# Minibinder variants against a bacterial DUF5343 domain-containing protein

Target sequence: MGLTNAYTVAVGRIPDLFEKIRDGQAPELFTTQLLKDWGFASSNDRAFIPLLKELGFLSPDGKPTSLYHEYRDHSRSKAVMAQGIRNAYGDIFLIKEHPTENDKDVIQGKFKSFHNVSDHVASLMTKTFLALLKLSDLHAPSPKKTAVPESEKEPKKEDEKEDEKKEHPNKPFLQPSGLFYNIQIHLPATKDVEVYNAIFKSLREHLIED

Starting binder: GPHDFNQPRILNQRIEREGERTAIQIDLEMPDLDDPQPKERRRYRLVVLMNRKAIAVRFTDLKTGLSYYHYERLQ

Modelled complex:
């Protein structure tokens, strides 16, 4: 976990592929025939399907995910790609939060050692990553606004409920009391990754030594 | 009962350690975090990658594939 071995020899086609994804309709199933219909008929282009799965654009059985659909929103595409490459290439980001083409040699060395592959294969993995990186914006905010069908939220409520009163005084999930390291570790029910970061950073001194 | 609806439950965890690198994946089940009055439980994946220099955390909704990310340099 942490670094995909998926890559393509058709690195120069990556921008055209994601342009088709962004500007076209999402299929029910993403297949090699769909690739052929889009002009990606080379046998080398079939490698795009495993790559899309590793990015989280396709489910394991080849169906577009919500991430795929978010990519089709032009205002979100670069943020979504950033999410995809963080998903597929996490160990690269552990080296450097904002890698660039200047980091090519270090990135290639990571692919070579992590997957025990030749320099040639590691170079293709690196070029694949850098091509995807060019389609991303690592500084964009997280694409959390899924616009869940009904903006369900809208309707309203916000108000007040809360303000009113807010019982906000009750943020128990952030109570570090009852710590988790012991047998009573309960991870909090939150999507706030800074909370998880604090928990695991605190544990790190006990997990990494040696 | 065996599990209260509101209580997070660890479904699976996996730790990989090599040298100073640690990678942790925890699959969780808990009430839908995007629903203010959840009636269903949702599955999430927490991935933590760390070494002596940095920690990176990703939290992903396994139904949608959407995720939240945080990176911190530790030196």
């Amino acid at each position: 976990m942490g670094l995909t071995n998926a890559y393509t020899v058709a690195v120069g086609r990556i921008p055209d592929l994601f342009e088709k994804i962004r500007d076209g309709q999402a299929p029910e199933l993403f297949t090699t025939q769909l690739l052929k219909d889009w002009g990606f008929a080379s046998s080398n282009d079939r490698a795009f399907i495993p790559l899309l799965k590793e990015l989280g654009f396709l489910s394991p059985d080849g169906k577009p995910t919500s991430l795929y659909h978010e990519y089709r929103d032009h205002s979100r595409s670069k943020a979504v790609m950033a999410q995809g490459i963080r998903n597929a290439y996490g160990d690269i980001f552990l080296i450097k939060e904002h890698p660039t083409e200047n980091d090519k040699d270090v990135i290639q060395g990571k692919f070579k050692s992590f997957h025990n592959v030749s320099d040639h294969v590691a170079s293709l993995m690196t070029k694949t990553f850098l091509a995807l990186l060019k389609l991303s914006d690592l500084h964009a905010p997280s694409p959390k606004k899924t616009a869940v069908p009904e903006s369900e939220k809208e309707p309203k409520k916000e108000d007040e409920k809360e303000d009113e009163k807010k019982e906000h005084p009750n943020k128990p999930f952030l109570q570090p009391s009852g710590l988790f390291y012991n047998i009573q570790i309960h991870l909090p029910a939150t999507k706030d990754v800074e909370v998880y970061n604090a928990i695991f950073k605190s544990l790190r001194e006990h997990l990494i030594e040696d | 009962g065996p599990h209260d609806f509101n209580q997070p439950r660890i479904l699976n965890q996996r730790i990989e350690r090599e040298g100073e690198r640690t990678a942790i994946q925890i699959d969780l089940e808990m009430p839908d975090l995007d629903d203010p009055q959840p009636k269903e439980r949702r599955r999430y994946r927490l991935v933590v990658l760390m070494n002596r220099k940095a920690i990176a955390v990703r939290f992903t909704d396994l139904k949608t594939g959407l995720s939240y990310y945080h990176y911190e340099r530790l030196q």

Every structure and every effect on binding described here is computed, not measured.

## 1. Position 23

The first mutation puts arginine in place of the binder's Ala23, a second-strand residue resting against target Met1. With it, the binder is predicted to outbind the starting design, and this variant becomes the current lead.

Arg23 hydrogen-bonds to the Met1 backbone, and the pose shifts. Binder Val47 and Leu49 now reach Met1, while Arg14, Glu16 and Arg21 lose their contacts there. The gain may come from a larger side chain reseating the binder, more than from the hydrogen bond itself.

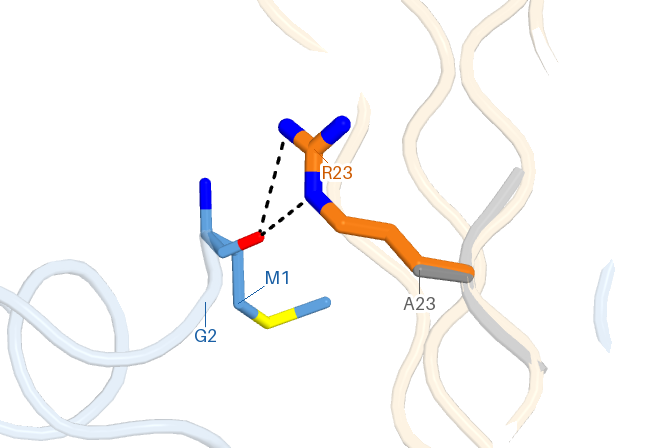
Arginine in place of Ala23 near target Met1 and Gly2, with the old binder laid onto the new pose (old side chain gray, new orange, target residues blue). Throughout, dashed lines are the polar contacts of just the one model drawn; the text follows the consensus of the predictions, so the two can differ.

## 2. Positions 16, 28, 34 and 53

This variant has methionine in place of Glu16, proline in place of Leu28, glutamate in place of Asp34 and serine in place of Lys53. Leu28 lies against target Leu187, and Asp34 pairs with target Lys191; the others make little contact. Predicted recognition is poorer than in the current lead, which stays.

Pro28 and Glu34 keep those partners, but the pose moves. Proline lacks the backbone NH used in strand pairing and may disturb the sheet, though it is not tested alone.

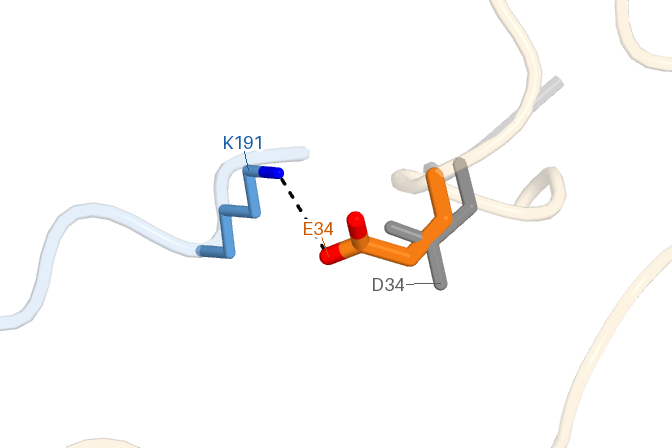
Glutamate in place of Asp34 near target Lys191, with the old binder laid onto the new pose.

## 3. Positions 10, 14, 33 and 50

Here the binder takes valine in place of Ile10, glutamate in place of Arg14, isoleucine in place of Leu33 and leucine in place of Met50. Only the last two have steady partners: target Ala189 to Lys191 for Leu33, and Arg204 for Met50. Predicted binding goes down, and the mutations are dropped.

Leu50 adds target Leu207 and Ile208, but Ile33 misses Ala189, and the shifted pose takes binder Val47 and Leu49 off target Met1. Those losses may outweigh the new packing.

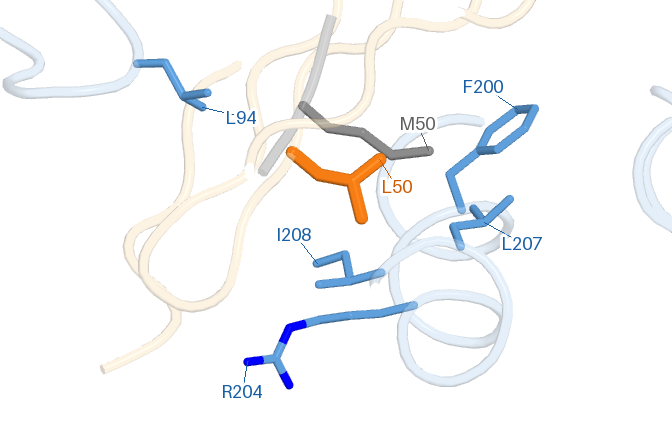
Leucine in place of Met50, with target Leu94, Phe200, Arg204, Leu207 and Ile208.

## 4. Positions 20, 48, 57 and 58

The mutations are aspartate in place of Glu20, glycine in place of Val48, threonine in place of Val57 and glutamine in place of Arg58. Glu20 has no steady partner. Val48 touches target Phe200, Val57 meets Val193 and Asn197, and Arg58 meets Met1 and Asn87. The combination is predicted to enhance binding, and all four mutations pass into the current lead.

Thr57 hydrogen-bonds to target Asn197 and adds Tyr196 and Phe200, while Gln58 keeps a hydrogen bond to Asn87. Gly48 only grazes Phe200, but binder Met50 reaches that ring in the altered pose. A closer fit along this target helix is plausible, with no single mutation earning the credit.

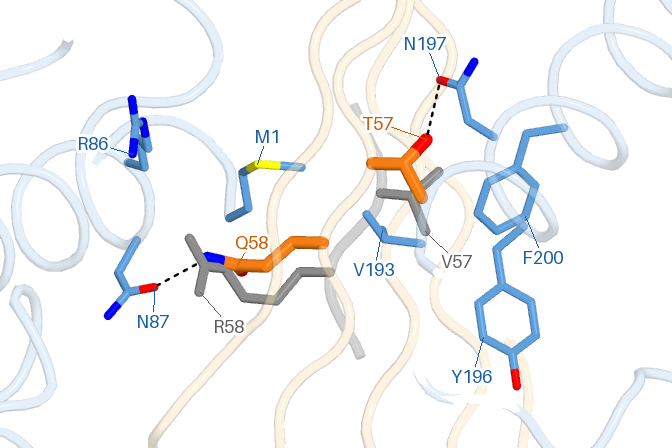
Threonine in place of Val57 and glutamine in place of Arg58, with target Met1, Asn87, Val193, Tyr196, Asn197 and Phe200.

## 5. Positions 15 and 48

Methionine goes in place of the binder's Ile15, which has no steady partner, and tyrosine in place of Gly48, beside target Phe200. The variant will likely bind no differently, so the current lead stays.

Met15 finds target Phe180, and Tyr48 meets Phe200 and hydrogen-bonds to the Lys201 backbone. Binder Thr57 and Leu74 lose those same two residues, so the tyrosine may simply trade one set of contacts for another.

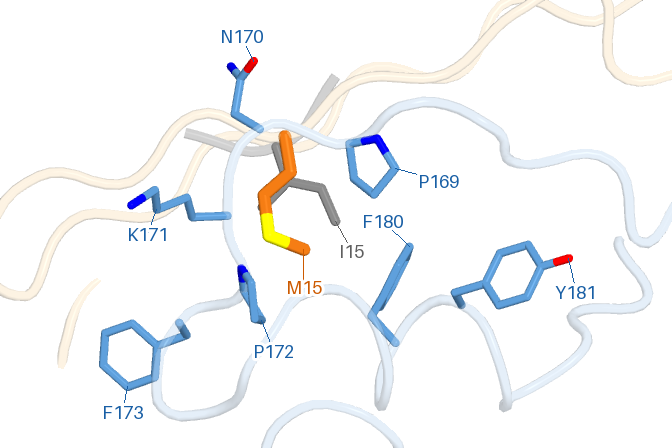
Methionine in place of Ile15, with target Pro169 to Phe173, Phe180 and Tyr181.

## 6. Positions 30, 57, 66 and 68

This binder has valine in place of both Met30 and Thr57, proline in place of Leu66 and arginine in place of Tyr68. Met30 touches target Ala189, and Thr57 bonds to Asn197. Leu66 covers target Ser66, Leu67 and Glu70, and Tyr68 meets Lys191 and Val193. The variant is predicted to underperform the current lead and is set aside.

The pose shifts, and the hydrogen bonds from positions 57 and 68 disappear. Arg68 sits near the like-charged Lys191, and Pro66 gives up most of leucine's packing. A proline in the fifth strand is a reasonable suspect, but the causes cannot be separated.

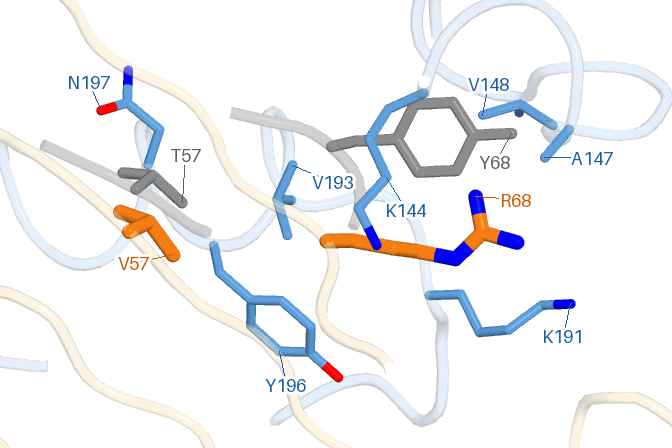
Valine in place of Thr57 and arginine in place of Tyr68, with target Lys144, Lys191, Val193, Tyr196 and Asn197.

## 7. Positions 69 and 74

Tryptophan goes in place of the binder's Tyr69, which touches target Met1 and Arg86, and methionine in place of Leu74, which touches Lys201 and Arg204. Modelled recognition is about equal to that of the current lead, and neither mutation is kept.

Both residues retain their partners, and Trp69 adds target Phe93. These sites seem to tolerate similar side chains without rewarding them.

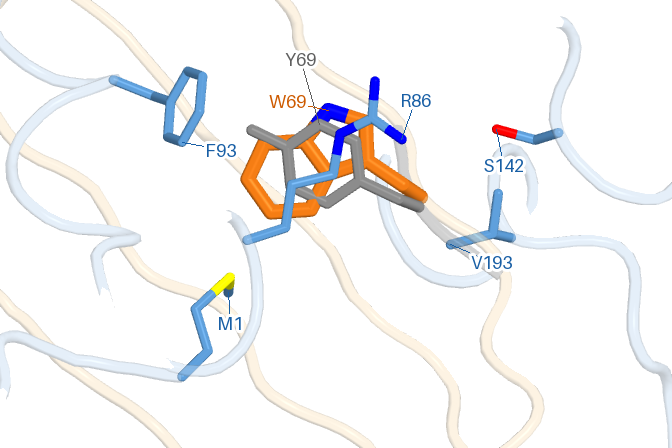
Tryptophan in place of Tyr69, with target Met1, Arg86 and Phe93.

## 8. Positions 30, 64, 71 and 72

The binder receives tyrosine in place of Met30, valine in place of Thr64, lysine in place of Tyr71 and glutamine in place of Glu72. Met30 touches target Ala189, Thr64 bonds to Ser66, Tyr71 meets Phe93 and Glu97, and Glu72 engages Asn197 and Lys201. Predicted binding falls sharply, and the current lead stands.

No reliable bound arrangement emerges, so new contacts cannot be read. Removing the Tyr71 ring and the salt bridge from Glu72 to Lys201 could loosen the fifth strand's hold, but that is conjecture.

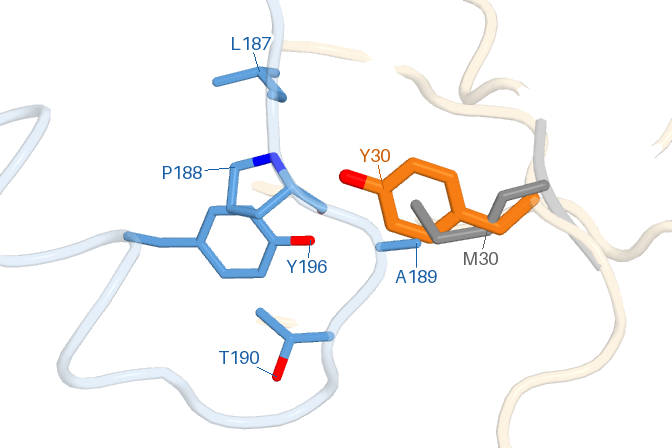
Tyrosine in place of Met30 near target Leu187 to Thr190 and Tyr196, with the variant laid onto the earlier design's pose.

## 9. Position 23

Leucine goes in place of the binder's Arg23, which hydrogen-bonds to the backbone of target Met1. The predicted effect on binding is negligible, and arginine stays.

Leu23 only brushes target Met1 and Gly2. The hydrogen bond therefore looks dispensable in this background, and size beyond alanine may matter more than charge.

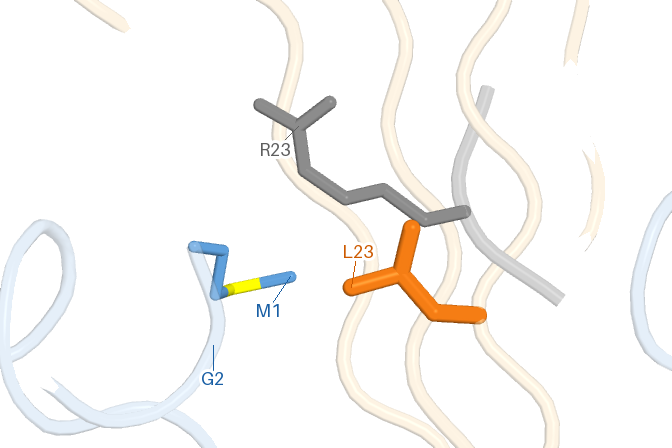
Leucine in place of Arg23, with target Met1 and Gly2.

## 10. Positions 57 and 68

This variant has isoleucine in place of Thr57 and glutamate in place of Tyr68, residues that hydrogen-bond to target Asn197 and Lys191 respectively. It is expected to bind much like the current lead and is not adopted.

Ile57 keeps threonine's packing partners, while Glu68 touches only target Val193 and forms no salt bridge with Lys191. Both hydrogen bonds are lost at no evident cost, suggesting that packing matters more here.

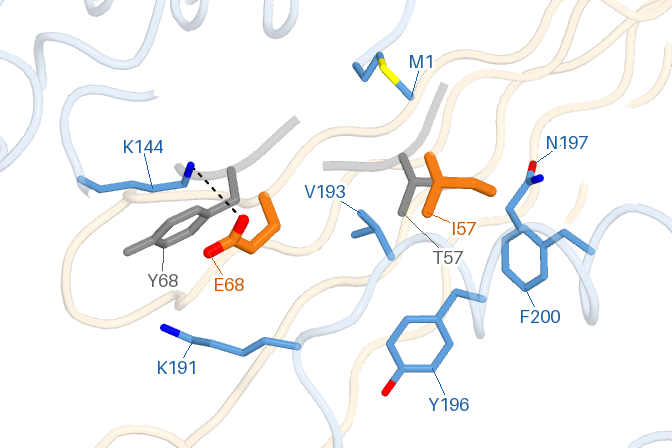
Isoleucine in place of Thr57 and glutamate in place of Tyr68, with target Lys191, Val193, Tyr196, Asn197 and Phe200.

## 11. Position 64

Aspartate goes in place of Thr64, a binder loop residue whose backbone bonds to target Ser66. The variant is predicted to match the current lead, which keeps threonine.

Asp64 leaves Ser66 and forms salt bridges with target Lys144 and Lys145. Such pairs compete with water and may only replace what is lost.

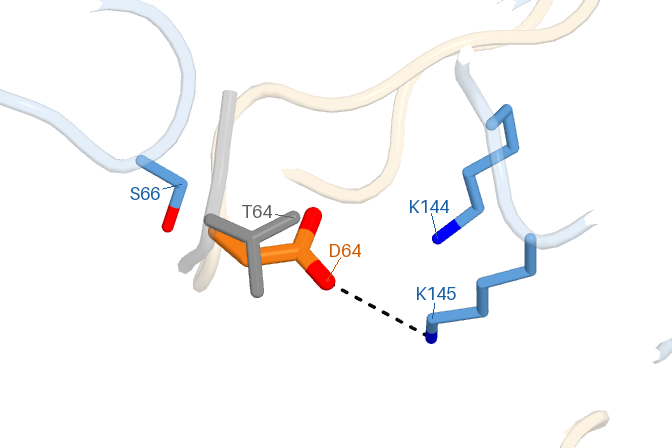
Aspartate in place of Thr64, with target Ser66, Lys144 and Lys145.

## 12. Positions 10 and 74

The binder takes histidine in place of Ile10, which skims target Ile185, and phenylalanine in place of Leu74, next to Lys201 and Arg204. Predicted recognition is essentially unchanged, so neither is carried forward.

His10 bonds to the Ile185 backbone and touches target Leu187, while Phe74 keeps leucine's partners. Elsewhere the binder gains contact with target Leu207 but loses some with Asp91, Phe200 and Arg204, perhaps an even exchange.

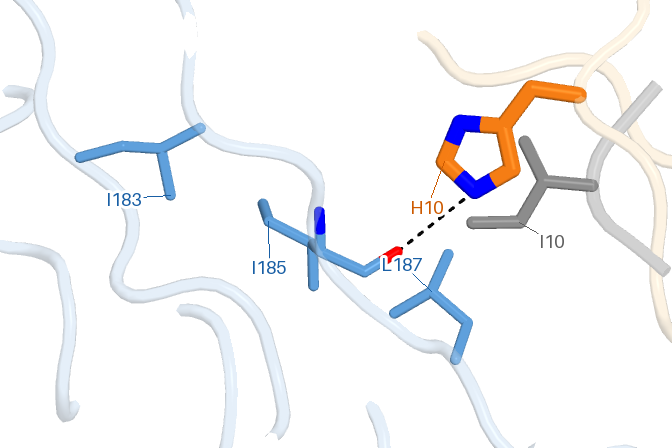
Histidine in place of Ile10, with target Ile183, Ile185 and Leu187.

## 13. Positions 28 and 68

Histidine goes in place of the binder's Leu28, which rests on target Leu187, and lysine in place of Tyr68, which meets Lys191 and Val193. Predicted binding goes up, and both mutations join the current lead.

His28 stays on Leu187, and Lys68 touches Val193 and bonds to the Lys191 backbone. Binder Asp32 gains a salt bridge with Lys191, and Pro8 reaches Leu187. The fit around this target loop may improve, though neither mutation is isolated. Positive charge alone is a doubtful explanation, since the arginine variant at 68 fares worse.

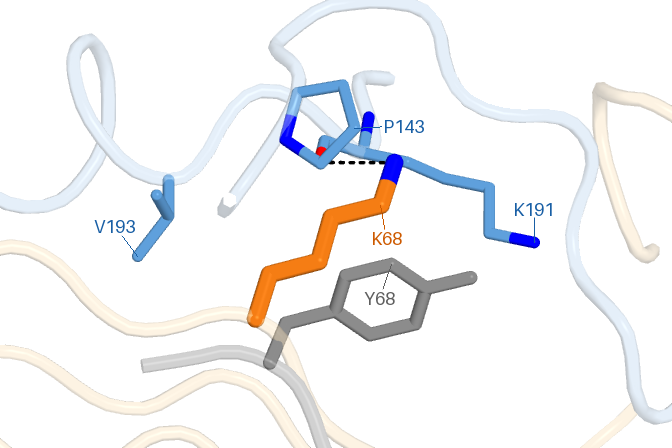
Lysine in place of Tyr68, with target Pro143, Lys191 and Val193.

## 14. Position 46

Phenylalanine goes in place of Leu46, a third-strand binder residue lying against target Tyr196 and Phe200. The change is predicted to reduce binding greatly and is rejected.

Phe46 touches the same rings, but binder Asn51 and Arg52 lose their backbone hydrogen bonds to target Arg204, and Met50 loses Ile208. The bulkier side chain probably wedges this part of the sheet away from the helix.

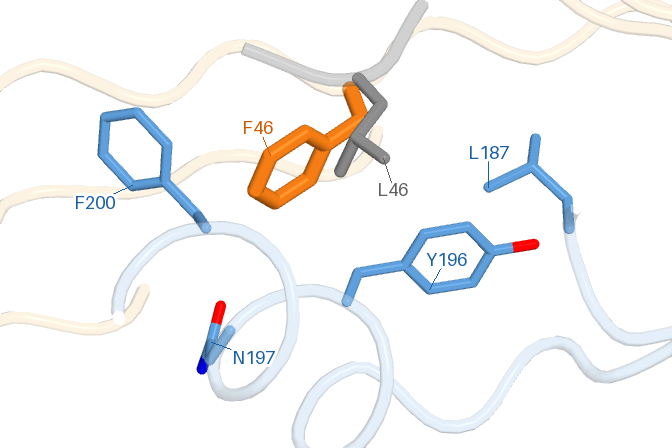
Phenylalanine in place of Leu46, with target Leu187, Tyr196, Asn197 and Phe200.

## 15. Position 18

Aspartate goes in place of the binder's Glu18, a first-strand residue with no steady partner. The variant will likely bind about as well as the current lead, which is retained.

Asp18 also makes no steady contact, as might be expected from shortening an unengaged acid.

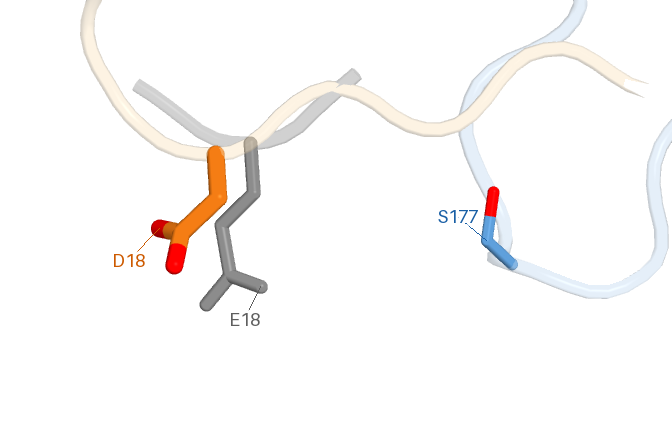
Aspartate in place of Glu18, with target Ser177.

## What the predictions favor

The best design is variant 13, which is predicted to bind far better than the start, with a confidently modelled interface. It carries Asp20, Arg23, His28, Gly48, Thr57, Gln58 and Lys68.

Final binder: GPHDFNQPRILNQRIEREGDRTRIQIDHEMPDLDDPQPKERRRYRLVGLMNRKAIATQFTDLKTGLSKYHYERLQ

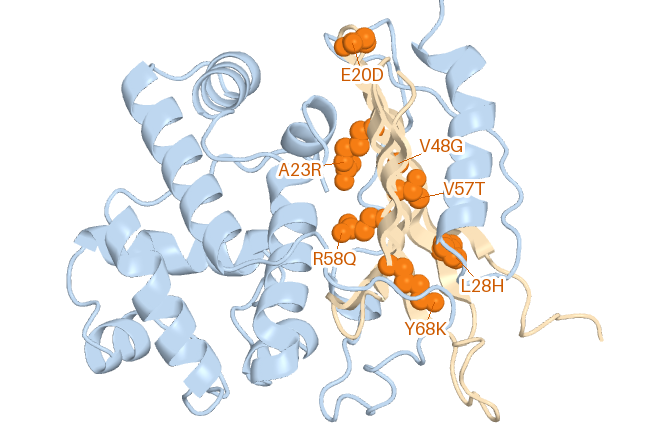
The final complex, with the target pale blue, the binder pale orange and side chains that differ from the start as orange spheres.

The predictions favor moderately sized side chains against the target helix bearing Val193, Tyr196 and Phe200: leucine at binder position 46, and threonine or isoleucine at 57. Backbone hydrogen bonds from binder Asn51 and Arg52 to target Arg204 accompany that fit, as does the salt bridge from Glu72 to Lys201.

At the target's 187–191 loop, the best design places Ile26 and His28 on Leu187, the acids Asp32 and Asp34 beside Lys191, and Lys68 at the backbone. Target Met1 is covered by binder Val47, Leu49 and Tyr69, with arginine or leucine at 23. Nearby, binder Arg21 pairs with target Asp91, and Tyr71 lies against Phe93.

The clearest thing to avoid is phenylalanine at binder position 46. Strand prolines and the joint replacement of Tyr71 and Glu72 also look risky, though they appear only alongside other mutations. Added contacts at 10, 15, 64 and 69 bring no predicted gain in the variants tried.